The target is CheW, a chemotaxis protein from a Gammaproteobacteria bacterium; proteins of this family couple chemoreceptors to the kinase CheA.

Target sequence: MTEAVDQKTSKNESAEANEVVDLDACQYLSFELDQEYYCVDILRVQEILGYNEMTRVPNTPEFVKGVLNLRGAIVPVIDLRARFSLSDSDLGKTTVIVVLSIKTATKDKIVGIIVDAVSDVLNIIKTDIKSVPETGTKVETEFLTGLVSSDNRMVMIMNVDNLLDPENFMELAV

The site is mostly greasy. Val67, Ile74 and Pro76 lie on strands, Thr55 to Pro61 form a loop beside them, and Pro166, Phe169 and Ala173 sit on a helix. Lys107 and Lys109 add positive charge at one edge.

The binder is a 78-residue miniprotein that meets this site with its first helix, its third helix and the loop leading into the third.

Starting design: NKQPTSDETLEEIIEKLEEFYEELEESDGLSLEELLEMVEDFFDDMKEEYGNYPGAEDILEFFENLAKYWVIERKKQQ

The two are predicted to dock like this:
Amino acid sequence: MTEAVDQKTSKNESAEANEVVDLDACQYLSFELDQEYYCVDILRVQEILGYNEMTRVPNTPEFVKGVLNLRGAIVPVIDLRARFSLSDSDLGKTTVIVVLSIKTATKDKIVGIIVDAVSDVLNIIKTDIKSVPETGTKVETEFLTGLVSSDNRMVMIMNVDNLLDPENFMELAV
Amino acid sequence: NKQPTSDETLEEIIEKLEEFYEELEESDGLSLEELLEMVEDFFDDMKEEYGNYPGAEDILEFFENLAKYWVIERKKQQ
Repeated sequence: MTEAVDQKTSKNESAEANEVVDLDACQYLSFELDQEYYCVDILRVQEILGYNEMTRVPNTPEFVKGVLNLRGAIVPVIDLRARFSLSDSDLGKTTVIVVLSIKTATKDKIVGIIVDAVSDVLNIIKTDIKSVPETGTKVETEFLTGLVSSDNRMVMIMNVDNLLDPENFMELAV
Repeated sequence: NKQPTSDETLEEIIEKLEEFYEELEESDGLSLEELLEMVEDFFDDMKEEYGNYPGAEDILEFFENLAKYWVIERKKQQ
């Protein structure tokens, strides 16, 4: 069936053009860390890769897993479970690397993050986003911008732009 | 043969990073100022050699920041 964007079927529905300009929702990629659900703006996602072993650089924090070659570009990879002192379980069969564009003060950078699994793409309306509780989250609240309920699950919206900020290398700042 | 010199370049960068981090670990007698200068000089050279390679400047900045943090923390323990 040709769906074709046939904008002429409803001539007296000029409000229909407003539906096409979607101010209601943004899409987020959901993922799992330590049995909890998180998400990130899908526009930040460059690629999703199956997990492969990487060579670590000695004397770096445990959450620095190494570097990978992404179609000729070099990308650092960090393990979010280790970064946030989450589960110490072994890597699972669903483990993936999510390659993200993050914004820094000077320019956009690319980073790979290791997560336990990727789940769904969520449509999140900004007015549905609630404040993060001050306590009770496994991930530090400075890395969370909000939370939303989706399919009877709590999903935390992650702020990934701070992941490469030097002051966030907490083991090194003790 | 789809993986051209980019994989070889990545391996070179990683090898040089590993050797440098080992050298830093073995540099017990240097002051903090000397260690920071050593880090800056190494990464300036790396950016000059590899900076045109896609993504290289960003990952070198990342590892430079890690190295600076490491030498600062080590000197705090002395």

Every structure and every outcome below is computed; nothing has been measured. Each trial mutates the baseline, meaning the best design so far, and a mutated design becomes the new baseline only if it is predicted to be better.

## Trial 1: positions 13, 66 and 69

What happens when three nonpolar or aromatic helix residues become polar? The mutations are I13H, L66N and Y69E. In the baseline, the binder's Ile13 just reaches the target's Ile74. Leu66 packs against Thr60, Pro61, Val64 and Phe169, and Tyr69 against Pro166, Phe169 and Ala173.

Result: The modelled interface deteriorates, and the baseline stays. The prediction doesn't settle on a reliable placement, so no new contacts can be read. Putting polar and charged groups against a greasy surface probably hurts, but the three mutations can't be separated.

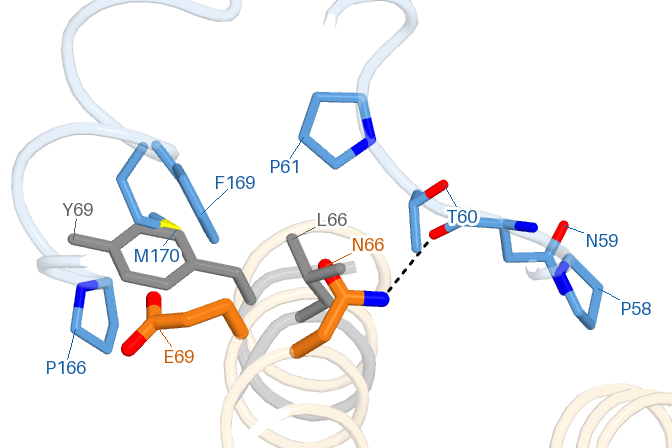
Binder mutations L66N and Y69E near the target's Pro61, Pro166 and Phe169, with old side chains gray, new ones orange and target residues blue. Each close-up shows one of several predicted models, with close polar atoms joined by dashes; the discussion ignores those that don't recur across predictions.

## Trial 2: positions 5, 55 and 59

Can larger side chains in the loops and on helix 3 find more to touch? The mutations are T5M, G55H and I59F. The binder's Thr5 has no steady contact, Gly55 only grazes Ile74, and Ile59 packs on Val67, Ile74, Val75 and Pro76.

Result: This trio is predicted to stabilize the complex and becomes the new baseline. Met5 now packs on the target's Gly72 and Ile74, while its backbone hydrogen-bonds to Asn69 and to the backbone of Gly72. His55 packs on Ile110, and Phe59 keeps Val67, Ile74 and Pro76. Added size likely helps cover the site, though no single mutation can claim the gain.

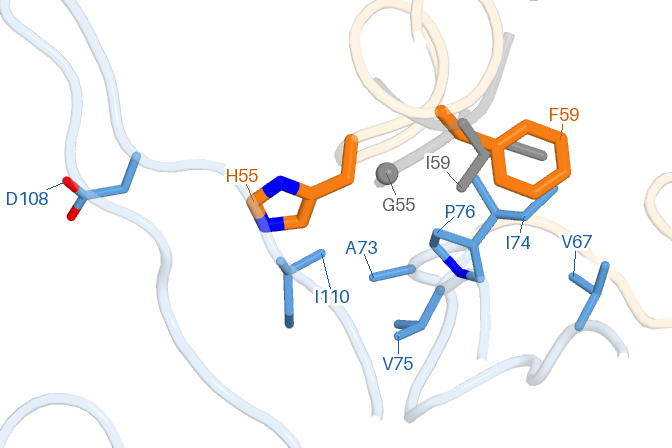
Binder mutations G55H and I59F near the target's Val67, Ile74, Pro76 and Ile110.

## Trial 3: positions 18 and 59

Does a shorter acid on helix 1, together with a hydroxyl on the helix 3 aromatic, suit the site? The mutations are E18D and F59Y. Glu18 packs on the target's Pro58, and Phe59 on Val67, Ile74 and Pro76.

Result: The modelled interface deteriorates sharply, so the baseline is unchanged. Asp18 still packs on Pro58, but Tyr59 keeps only Ile74. A polar hydroxyl may sit poorly among these nonpolar neighbors, although E18D could share the blame.

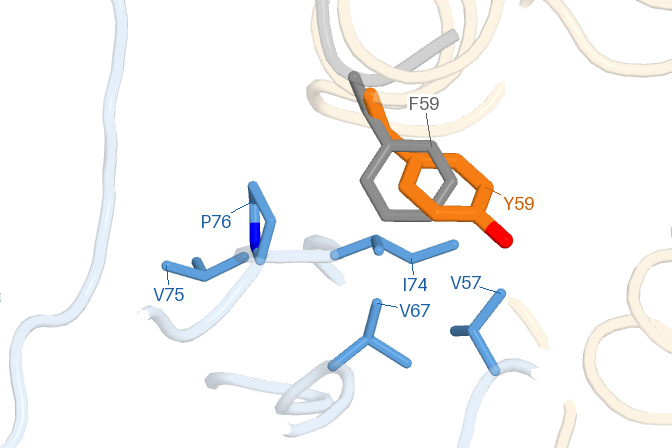
Binder mutation F59Y near the target's Val67, Ile74 and Pro76.

## Trial 4: positions 4, 7 and 55

How do three changes around the loops fare together? The mutations are P4T, D7T and H55I. Pro4 lightly touches the target's Arg71 and Gly72, Asp7 hydrogen-bonds to Asn69, and His55 packs on Ile110.

Result: The combination is predicted to destabilize the complex and is dropped. Thr7 merely brushes Asn69, and Ile55 moves its packing to Ala73. The binder's Pro54 also loses its backbone hydrogen bond with Ile74. Losing polar contacts may explain the decline, but the mutations aren't tested apart.

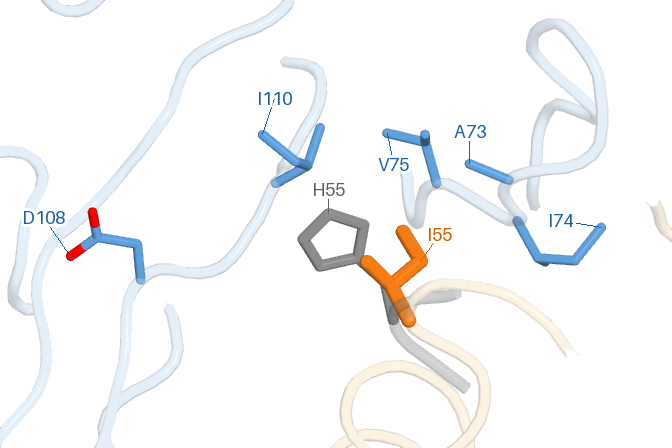
Binder mutation H55I near the target's Ala73, Ile74 and Ile110.

## Trial 5: positions 18 and 65

Can two helix side chains be trimmed? The mutations are E18D and N65S. Glu18 packs on the target's Pro58, and Asn65 on Pro166 and Phe169.

Result: With both in place, the modelled interface deteriorates and the baseline holds. Asp18 keeps Pro58, while Ser65 keeps Pro166 but not Phe169. Serine's smaller size probably leaves less to pack, though E18D may contribute.

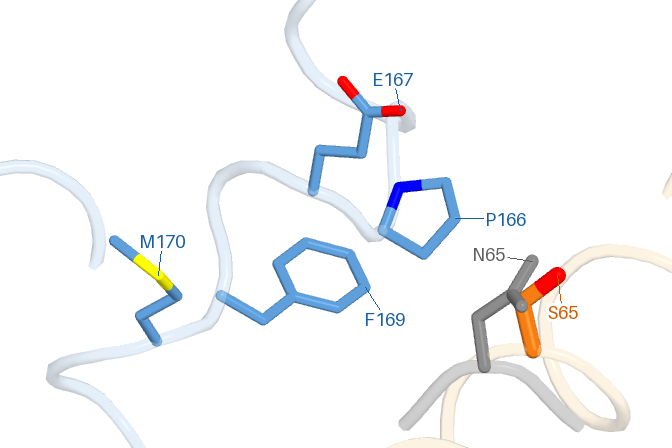
Binder mutation N65S near the target's Pro166 and Phe169.

## Trial 6: position 58

Does a charge matter beside the target's lysines? The single mutation is D58Q. Asp58 forms a salt bridge with Lys107 and packs on Lys107 and Lys109.

Result: D58Q is predicted to destabilize the complex, and Asp58 stays in the baseline. The Gln58 side chain hydrogen-bonds to the backbone of the target's Ile110 and still packs on Lys109, but contact with Lys107 is gone. The new hydrogen bond apparently doesn't make up for the lost charge pairing.

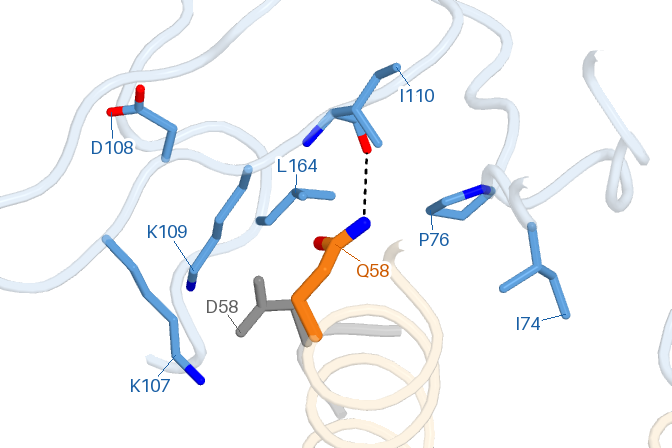
Binder mutation D58Q near the target's Lys107, Lys109 and Ile110.

## Trial 7: positions 5, 59 and 63

What if a charge, a smaller nonpolar group and a polar group arrive at once? The mutations are M5R, F59L and F63Q. Met5 packs on the target's Gly72 and Ile74, Phe59 on Val67, Ile74 and Pro76, and Phe63 on Val57, Thr60 and Val64.

Result: The modelled interface deteriorates badly, leaving the baseline as it was. No dependable placement emerges, so the new contacts are unknown. Replacing nonpolar surface with charge and polarity is a plausible cause, but the shares can't be divided.

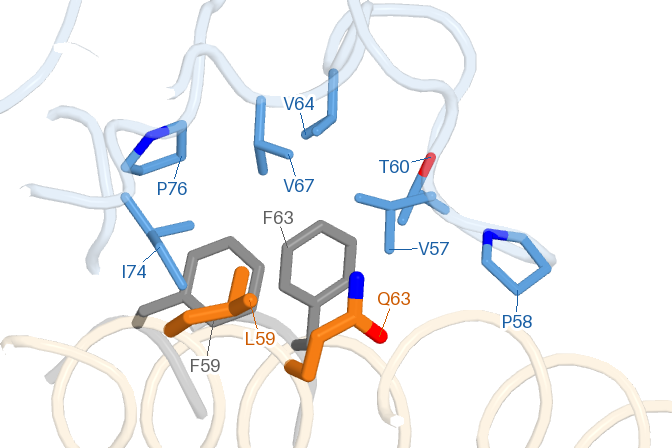
Binder mutations F59L and F63Q near the target's Val57, Val64, Val67 and Ile74.

## Trial 8: positions 13, 58 and 66

Can the helices accept a polar residue, a longer acid and a smaller side chain? The mutations are I13Q, D58E and L66T. Ile13 packs on the target's Ile74, Asp58 pairs with Lys107, and Leu66 packs on Pro61 and Phe169.

Result: Together they are predicted to destabilize the complex, so none is carried forward. Gln13 only skims Ile74. Glu58 still packs on both lysines but no longer shows the salt bridge, and Thr66 loses Phe169. Reduced nonpolar packing is one likely factor among several.

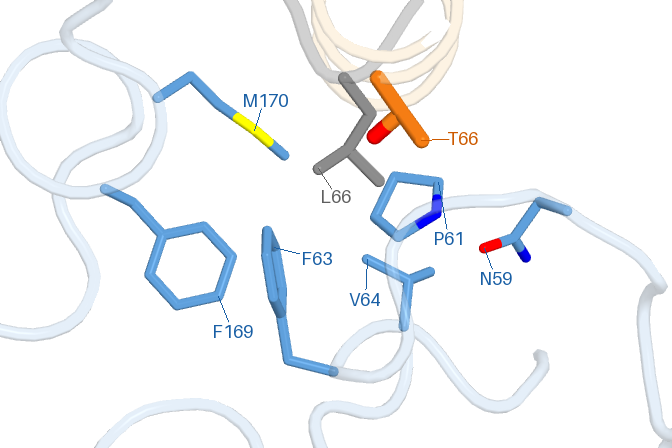
Binder mutation L66T near the target's Pro61 and Phe169.

## Trial 9: position 59

Is any nonpolar side chain good enough here? The single mutation is F59L. Phe59 packs on the target's Val67, Ile74 and Pro76.

Result: The modelled interface deteriorates, and Phe59 remains. Leu59 packs on the same three residues, so the contacts don't explain the drop. Leucine's smaller, non-aromatic side chain may simply fill the space less well.

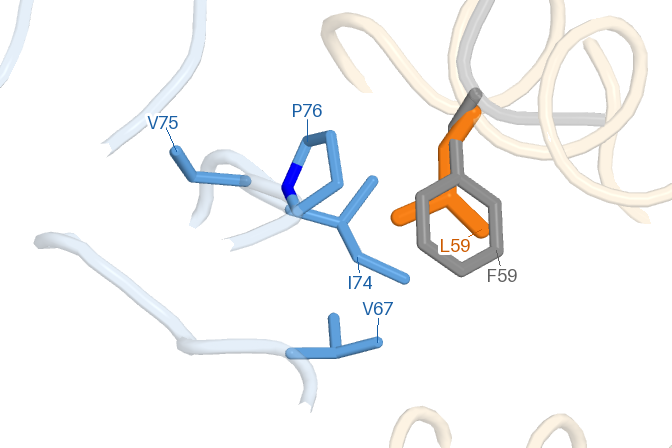
Binder mutation F59L near the target's Val67, Ile74 and Pro76.

## Trial 10: position 65

What does a longer, nonpolar side chain do beside the target's helix? The single mutation is N65M. Asn65 packs on Pro166 and Phe169.

Result: N65M is predicted to stabilize the complex and joins the baseline. Met65 packs on Pro166 but not Phe169, so the contact list alone doesn't account for the gain. Methionine's nonpolar character probably suits this surface better than an amide.

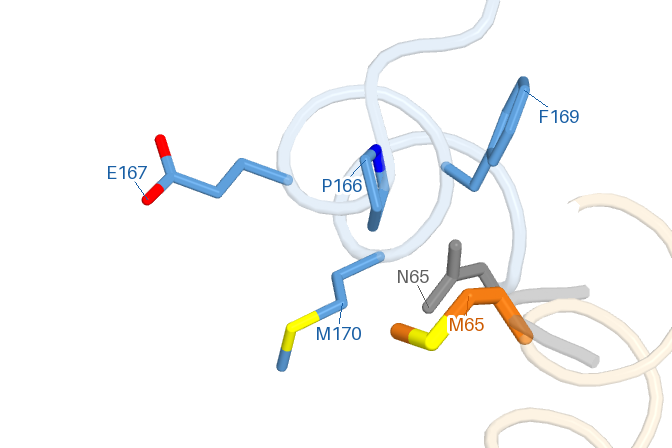
Binder mutation N65M near the target's Pro166 and Phe169.

## Trial 11: positions 4, 14 and 59

Is there room for still more bulk at position 59? The mutations are P4K, I14L and F59W. Pro4 grazes the target's Arg71 and Gly72, Ile14 packs on Thr55 and Val67, and Phe59 on Val67, Ile74 and Pro76.

Result: The modelled interface deteriorates by a wide margin, and the baseline is kept. Lys4 packs on Gly72, and Leu14 trades Val67 for Val57. The Trp59 side chain hydrogen-bonds to the backbone of Ile74 but loses Val67. Tryptophan may be too large here, though the other two mutations cloud the picture.

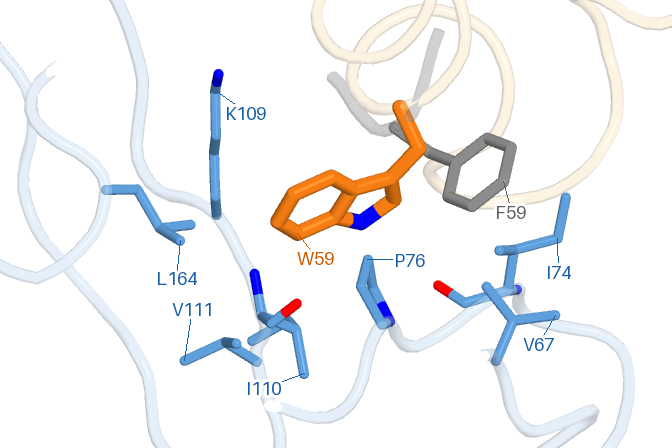
Binder mutation F59W near the target's Val67, Ile74 and Pro76.

## Trial 12: positions 14, 18 and 59

How does tyrosine at position 59 behave alongside two changes on helix 1? The mutations are I14M, E18R and F59Y. Ile14 packs on the target's Thr55 and Val67, Glu18 on Pro58, and Phe59 on Val67, Ile74 and Pro76.

Result: The trio is predicted to destabilize the complex strongly and is discarded. Met14 gains Val57 and Arg18 keeps Pro58, yet Tyr59 again holds only Ile74. The added hydroxyl is a reasonable suspect, not a proven one.

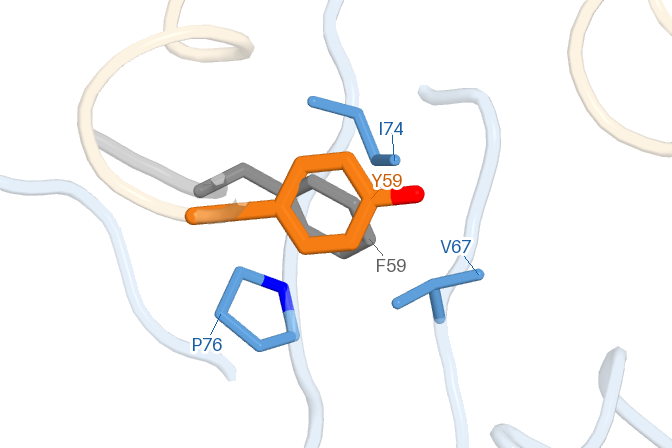
Binder mutation F59Y near the target's Val67, Ile74 and Pro76.

## Trial 13: positions 54 and 72

Does the loop need its proline? The mutations are P54E and I72V. Pro54 packs on the target's Gly72 and Ala73 and shares a backbone hydrogen bond with Ile74; Ile72 has no steady contact.

Result: The modelled interface is essentially unchanged, so the baseline stands. Glu54 keeps only Ala73, while Val72 packs on Leu172. Small losses and gains elsewhere may offset each other.

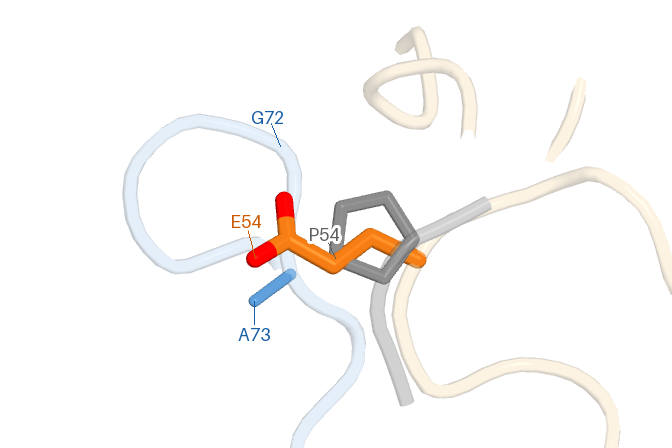
Binder mutation P54E near the target's Gly72 and Ala73.

## Trial 14: positions 10, 18 and 70

Can helix 1 carry a charge where it faces the strands? The mutations are L10E, E18Y and W70L. Leu10 packs on the target's Val67, Asn69 and Ile74, Glu18 on Pro58, and Trp70 on Asn59.

Result: As a set, they are predicted to destabilize the complex, and the baseline remains. Glu10 hydrogen-bonds to Asn69 but loses Ile74, Tyr18 keeps Pro58, and Leu70 shifts to Pro61. A charge near nonpolar residues may be costly, but the trial doesn't isolate it.

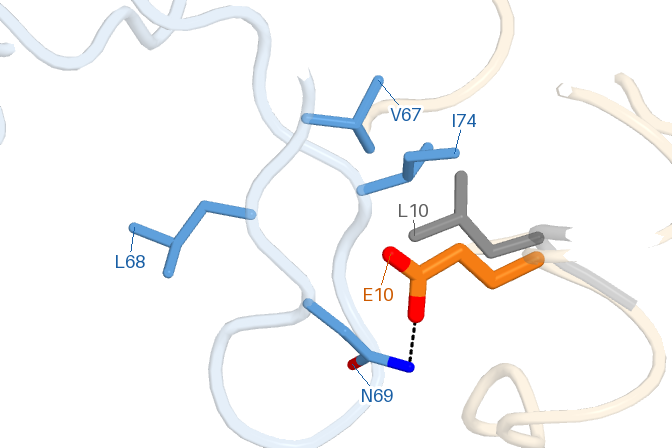
Binder mutation L10E near the target's Val67, Asn69 and Ile74.

## Trial 15: positions 2 and 63

Must position 63 be aromatic? The mutations are K2P and F63L. Lys2 has no steady contact, while Phe63 packs on the target's Val57, Thr60, Val64 and Val67.

Result: The modelled interface improves, and both mutations enter the baseline. Pro2 still touches nothing steadily, and Leu63 keeps only Val57. Fewer contacts don't explain a gain; a smaller nonpolar side chain may let its surroundings settle better, but K2P isn't ruled out.

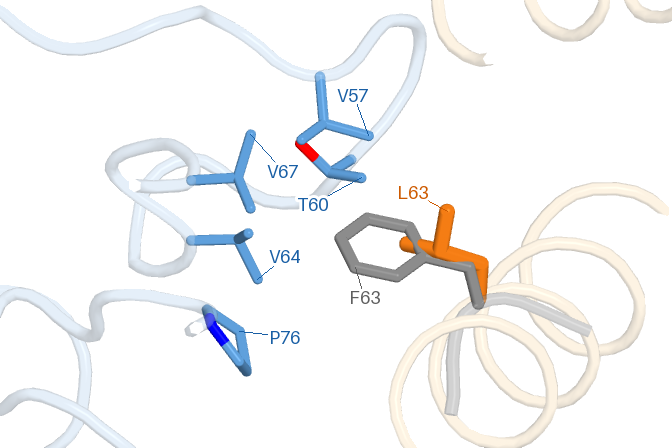
Binder mutation F63L near the target's Val57, Thr60, Val64 and Val67.

## Trial 16: position 29

Does a loop residue away from the target matter? The single mutation is G29N. Gly29 has no steady contact.

Result: There is no meaningful predicted change, and the baseline is retained. Asn29 also touches nothing steadily, which fits the flat outcome.

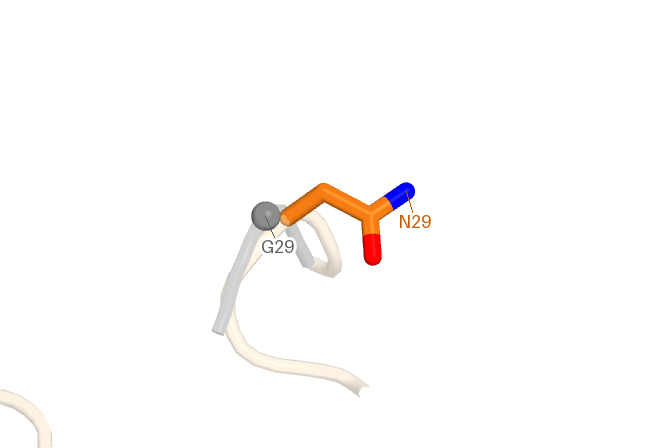
Binder mutation G29N, with no target residue close enough to draw.

## What this target wants from a binder

The best design carries T5M, G55H, I59F, N65M, K2P and F63L, and its predicted improvement over the starting design is large.

Final design: NPQPMSDETLEEIIEKLEEFYEELEESDGLSLEELLEMVEDFFDDMKEEYGNYPHAEDFLEFLEMLAKYWVIERKKQQ

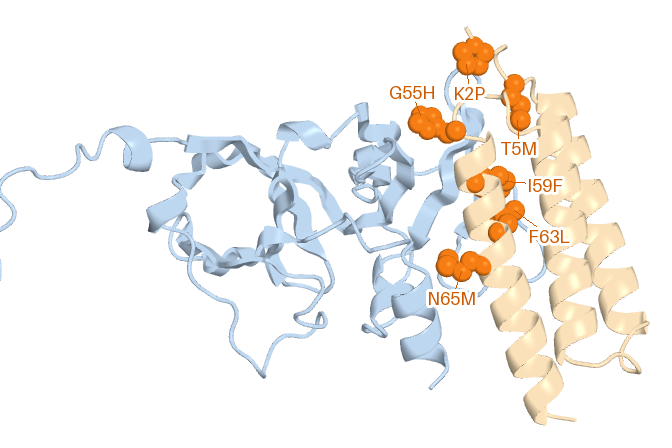
The whole final complex, with the target pale blue, the binder pale orange and the side chains that differ from the start as orange spheres.

The predictions favor a nonpolar helix 3 against the strands and the target's helix. Position 59 has the clearest preference: phenylalanine beats leucine in a direct test, while tyrosine and tryptophan appear only in losing combinations. Position 65 favors methionine over asparagine. Position 63 accepts leucine, with K2P alongside, whereas glutamine appears only in a failed trio. Leu66 and Tyr69 are best kept, since their polar replacements occur only in losing groups.

At the lysine edge, position 58 wants aspartate: glutamine alone is worse, and glutamate fares poorly in company. On helix 1, nonpolar residues at 10, 13 and 14 look prudent, though no trial isolates them. In the loops, Met5 and His55 belong to a winning trio, while position 54 seems tolerant. Avoid polar groups on the greasy surface, and don't count contacts alone: some gains come with fewer of them.